Mutational analysis of a nanobody designed against a Roseateles protein

The target was a carboxypeptidase regulatory-like domain-containing protein from unclassified Roseateles.

Target sequence: MRQNAAILALALMPMTVHAKCGELTYLLEGQIEDRSGRPAAGALVGASWMEGGQPAGPAIAVADRAGRYRLSVQFRPNDDMPLQGEACADRLDRVGVVAYLGRQRSTPIQVSISGIRQQLPKLRIDGASVSP

Starting nanobody, numbered sequentially along the chain: EVQLQASGGGLVQAGGSLRLSCAASGSVLWLYAKAWYRQSPGKERELVAKSFFDSTSYADSVKGRFTISNDAAKNTVDLQMNSLKPEDTAVYYCNALVFRVDDGGVYRKEVWGQGTQVTVSS

All structures and effects on binding described here were computational predictions, plausible at best, and none was measured.

The first mutant carried S27T in CDR1, where Ser27 grazed the target's Val130, Ser131 and Pro132. It was predicted to destabilize the complex relative to the starting design, which remained the incumbent. No reliable binding pose emerged, and the marginal original contacts did not explain the loss.

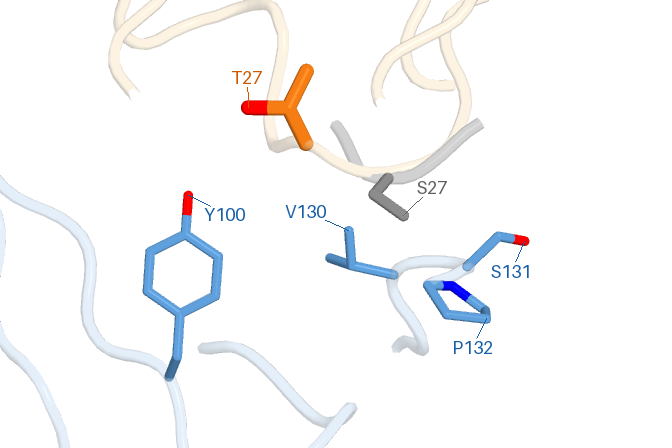
S27T near target Tyr100, Val130, Ser131 and Pro132, with the old side chain gray, the new one orange and target residues blue. Here and below, any dashes link polar atoms that lie close in one sampled model; the text follows the consensus of the predictions, so the two can differ.

G26K replaced the adjacent glycine, which lightly touched target Ser131 and Pro132. The mutation was expected to reduce affinity greatly. The nanobody could not be placed with confidence; lysine may have been too bulky, or the loop may have needed glycine's flexibility.

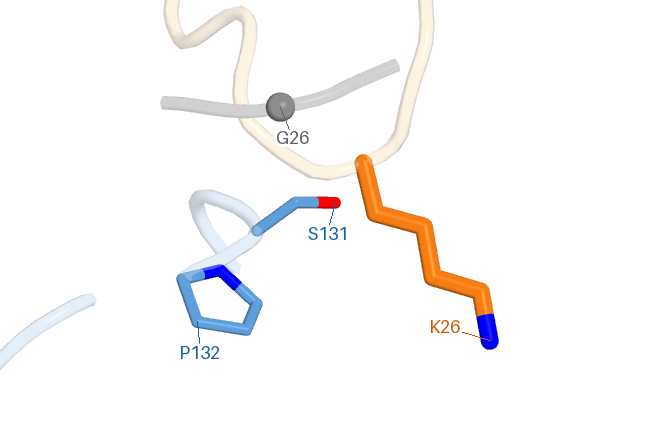
G26K, overlaid on the incumbent's pose, beside target Ser131 and Pro132.

The next mutant combined S27R, Y32K, F53Y and F99M. Ser27 lay at the interface edge, Tyr32 in CDR1 rested on target Ser48 and Pro55, Phe53 in CDR2 on target Val95, Gly96 and Gln110, and Phe99 in CDR3 on target Ala47, Ser48 and Pro58. Strong destabilization was predicted. No dependable pose remained, perhaps because several aromatic contacts were altered together, but no single mutation could be blamed.

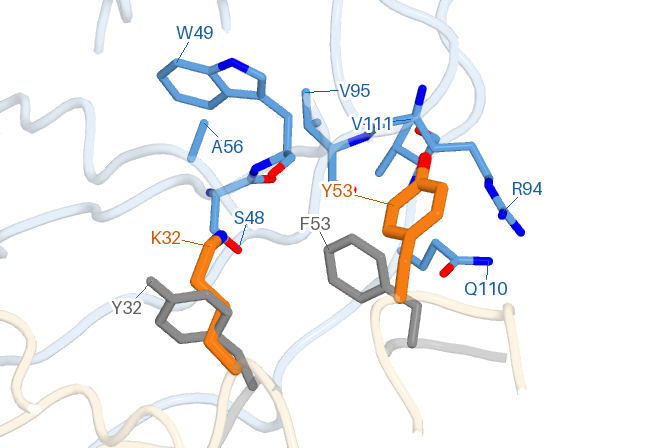
F53Y and Y32K, overlaid on the incumbent's pose, with target Ser48, Trp49, Val95 and Gln110.

F99W enlarged the CDR3 ring that lay against target Ala47, Ser48 and Pro58. Predicted affinity was essentially unchanged, and the incumbent was kept. Trp99 retained these partners and also reached target Gly46 and Val98, while nanobody Phe52 gained contact with target Pro55. The site apparently tolerated a larger aromatic group without rewarding it.

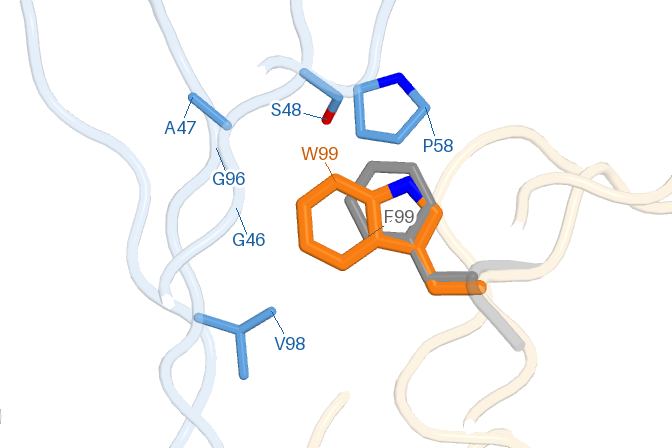
F99W with target Gly46, Ala47, Ser48, Pro58 and Val98.

F53L, tested alone, removed the ring that met target Val95, Gly96 and Gln110. It was predicted to destabilize the complex. The resulting pose was uncertain, suggesting that in this background leucine covered these strand residues less well than phenylalanine.

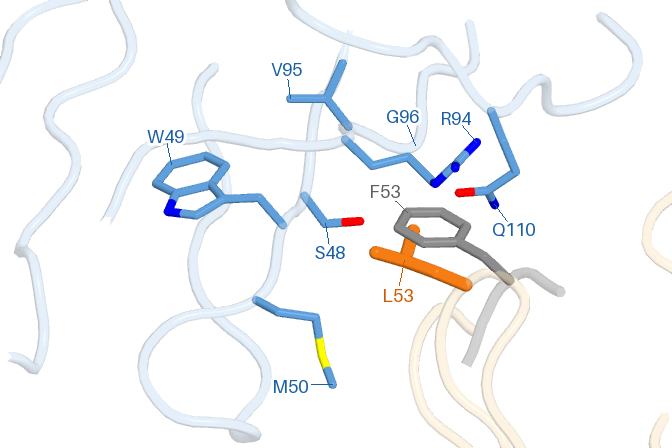
F53L with target Trp49, Val95, Gly96 and Gln110.

Y107L changed a CDR3 tyrosine that had no persistent contact with the target. Reduced affinity was expected. The mutant lacked a trustworthy pose, and direct contacts offered no explanation, although the tyrosine may have supported the loop's shape.

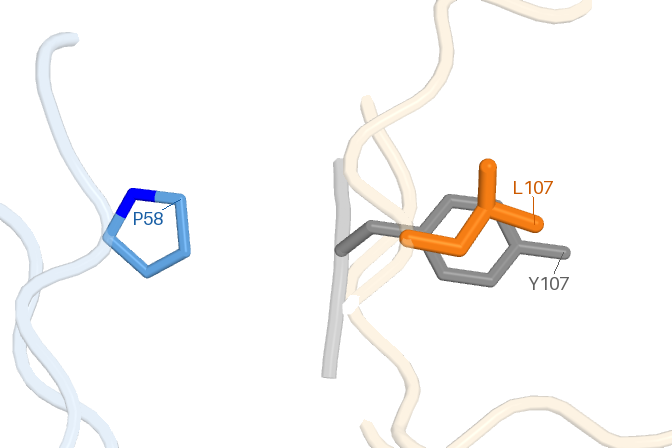
Y107L near target Pro58.

L29D, F53L, L97A and R108K were introduced together. Leu29 in CDR1 packed against target Val98 and Tyr100 and made a backbone hydrogen bond to target Arg105, and Phe53 covered the strand surface around target Gly96. In CDR3, Leu97 touched target Pro55, and Arg108 hydrogen-bonded to the target backbone at Pro55 and Gly57. The combination was predicted to destabilize the complex severely. No clear pose was found. Placing a charge on a hydrophobic patch was one plausible cause, though L29D was not tested alone.

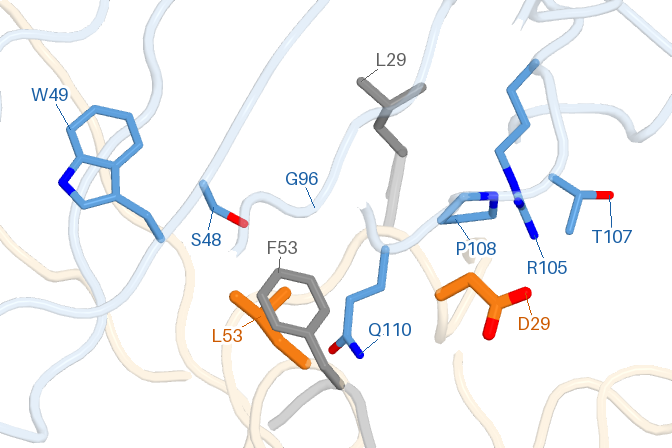
F53L and L29D, overlaid on the incumbent's pose, with target Gly96, Arg105, Pro108 and Gln110.

Y32I replaced the tyrosine resting on target Ser48 and Pro55 with a smaller, branched residue. It was expected to enhance affinity, and this mutant became the incumbent. Ile32 touched only target Ser48, while nanobody Phe52 exchanged its contact with target Trp49 for one with Pro55. The smaller side chain may have let CDR2 settle more favorably.

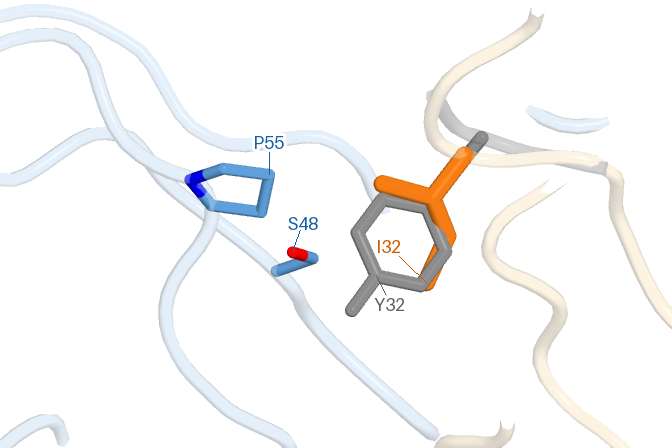
Y32I with target Ser48 and Pro55.

G26A, L29I, F52I and F53Y were then made in the Ile32 background. There, Gly26 shared a backbone hydrogen bond with target Ser131, and Leu29 contacted target Val98, Tyr100, Arg105 and Val130. Phe52 met target Met50, Gln54 and Pro55, and Phe53 met target Trp49, Val95, Gly96 and Gln110. A large reduction in affinity was predicted. The binding pose was unresolved, so these chemically modest changes may together have spoiled a close steric fit.

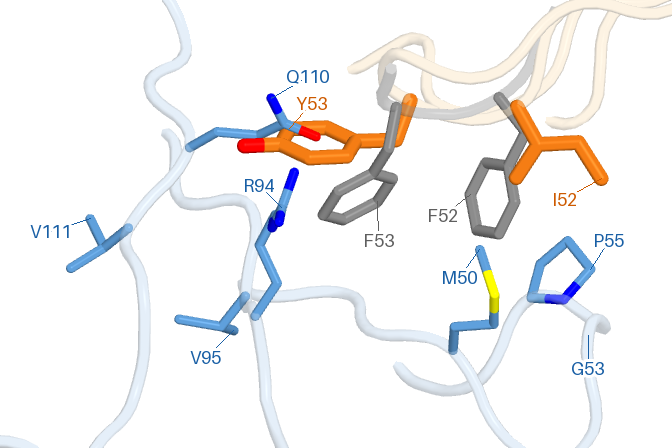
F53Y and F52I, overlaid on the incumbent's pose, with target Met50, Pro55, Val95 and Gln110.

D54F altered a CDR2 aspartate that formed a salt bridge with target Arg94 and a hydrogen bond with target Gln110. It was predicted to destabilize the complex markedly. No credible pose was obtained, probably because a phenyl ring could supply neither polar interaction.

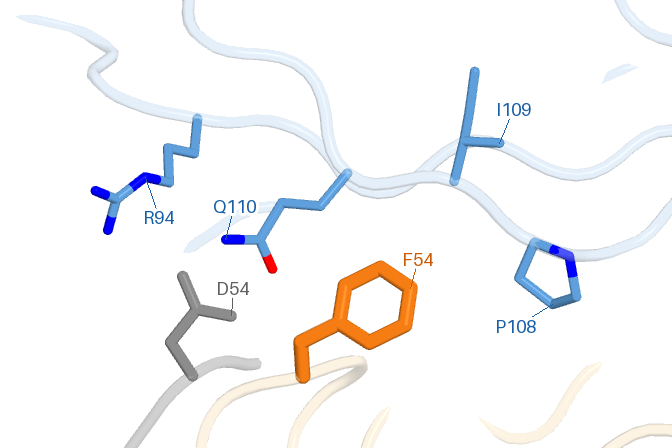
D54F with target Arg94, Pro108, Ile109 and Gln110.

V106I lengthened a CDR3 side chain that leaned on target Leu44. The mutation was predicted to stabilize the complex and joined Y32I in the incumbent. Ile106 reached both Leu44 and Val45 of the target, so its extra carbon likely improved hydrophobic packing along that strand.

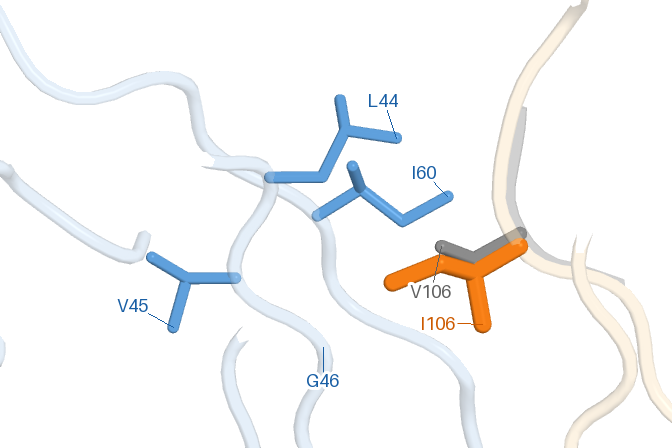
V106I with target Leu44, Val45, Gly46 and Ile60.

Another mutant carried S27N, F53L, D54N and I106Y. In the incumbent, Ser27 hydrogen-bonded backbone to backbone with target Ser131 and touched Pro132, while Phe53 contacted target Trp49, Arg94, Val95, Gly96 and Gln110. Asp54 paired with target Arg94, and Ile106 lay on target Leu44 and Val45. Affinity was expected to fall sharply. Asn27 kept the backbone bond, but Leu53 packed only against target Trp49, with a backbone hydrogen bond to Arg94. Asn54 engaged target Gln110 without the salt bridge, and Tyr106 met target Leu44 and Ile60. Nanobody Ile32 and Phe99 lost target Ser48, and Phe99 also lost Ala47. The missing charge pair and thinner packing may both have contributed.

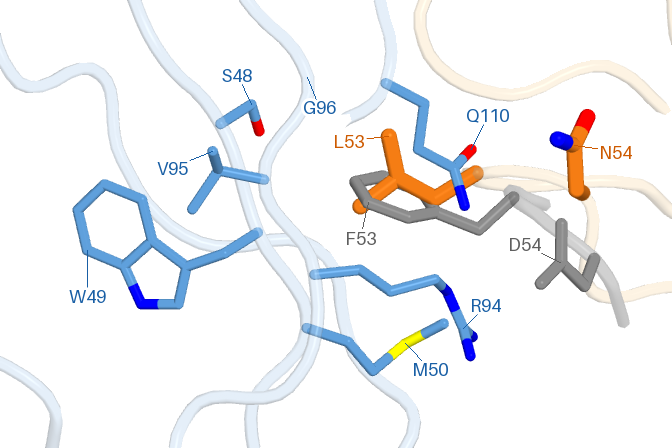
F53L and D54N with target Trp49, Arg94, Gly96 and Gln110.

I32P, F53L, S55D and G104R were combined next. Ile32 had touched target Ser48 and Phe53 the patch around target Gly96, whereas Ser55 in CDR2 and Gly104 in CDR3 had no stable partners. The set was predicted to stabilize the complex, and all four mutations entered the incumbent. Pro32 stayed on target Ser48, Leu53 contacted target Gly96 and Gln110, and Arg104 only brushed target Leu44. Asp55 took over the salt bridge to target Arg94 from Asp54, which now rested on target Gln110. Nanobody Ala33 gained target Pro55 and Phe52 gained target Ser48, while Phe99 lost target Gly46 and Ala47. The relocated salt bridge or a stiffer CDR1 may have offset F53L, previously unfavorable alone, but the contributions could not be separated.

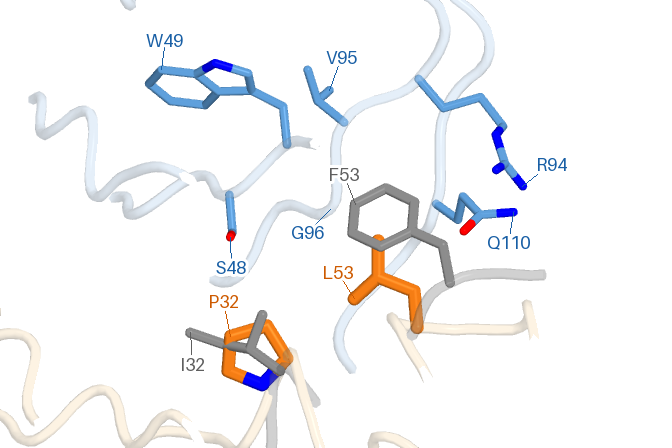
F53L and I32P with target Ser48, Trp49, Arg94, Gly96 and Gln110.

P32L exchanged the new proline, which sat against target Ser48, for leucine. It was expected to reduce affinity, and proline was retained. Leu32 still touched Ser48, and CDR2 gained interactions with target Trp49, Met50 and Gln110. However, nanobody Ser27 lost its bond to target Ser131, and Trp30 and Ala33 lost target Ser48 and Pro55, respectively. Leucine therefore appeared to disturb the seating of CDR1.

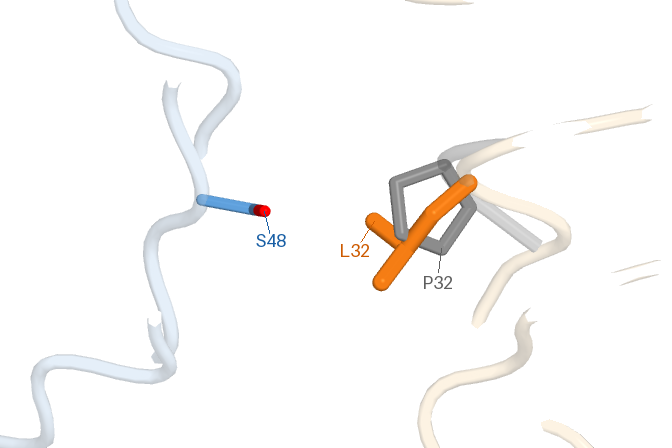
P32L with target Ser48.

S27D, P32S, D103L and G105F were also made together. Ser27 had bonded to the backbone of target Ser131, and Pro32 had touched target Ser48. In CDR3, Asp103 skimmed target Leu44 and Tyr100, and Gly105 skimmed Leu44. Substantial destabilization was predicted. The pose shifted, leaving Asp27 in faint contact with target Tyr100 and Val130 and the other new residues without steady partners. Nanobody Leu29 lost target Val98, Tyr100 and its bond to Arg105, while Val28 moved onto target Arg105 and Leu31 onto target Gly96 and Val98. CDR1 had apparently slipped across its site, though the responsible mutation was unclear.

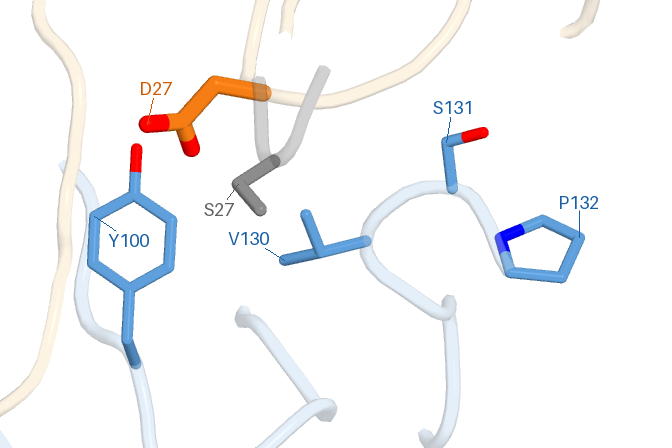
S27D with target Tyr100, Val130, Ser131 and Pro132.

The best design overall carried Y32P, F53L, S55D, G104R and V106I relative to the start. Its interface was modelled with confidence, and together these mutations were expected to enhance affinity greatly.

Final nanobody: EVQLQASGGGLVQAGGSLRLSCAASGSVLWLPAKAWYRQSPGKERELVAKSFLDDTSYADSVKGRFTISNDAAKNTVDLQMNSLKPEDTAVYYCNALVFRVDDRGIYRKEVWGQGTQVTVSS

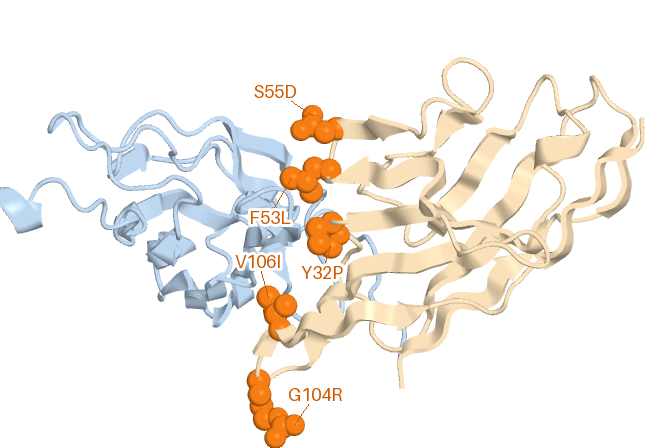
The final complex, with the target pale blue, the nanobody pale orange and side chains differing from the start as orange spheres.

Overall, the predictions favored hydrophobic coverage of the target's strands and neighboring loops. Nanobody Leu29 and Trp30 covered the surface around target Val98, Phe52 lay on target Ser48 to Met50 and Pro55, and position 99 accepted phenylalanine or tryptophan over target Ser48 and Pro58. Isoleucine was preferred to valine at 106, against target Leu44. Position 32 suited a compact, conformationally restricted residue, with isoleucine favored over tyrosine and proline over leucine. Polar anchoring came from an aspartate at 54 or 55 facing target Arg94, and from hydrogen bonds joining nanobody Ser27 and Arg108 to the target backbone. The predictions disfavored leaving Arg94 without an acidic partner, the tested replacements of nanobody Gly26, Ser27 and Tyr107, and F53L on its own. Changes to Leu29 appeared only in unfavorable combinations, and additional contacts alone did not ensure higher predicted affinity.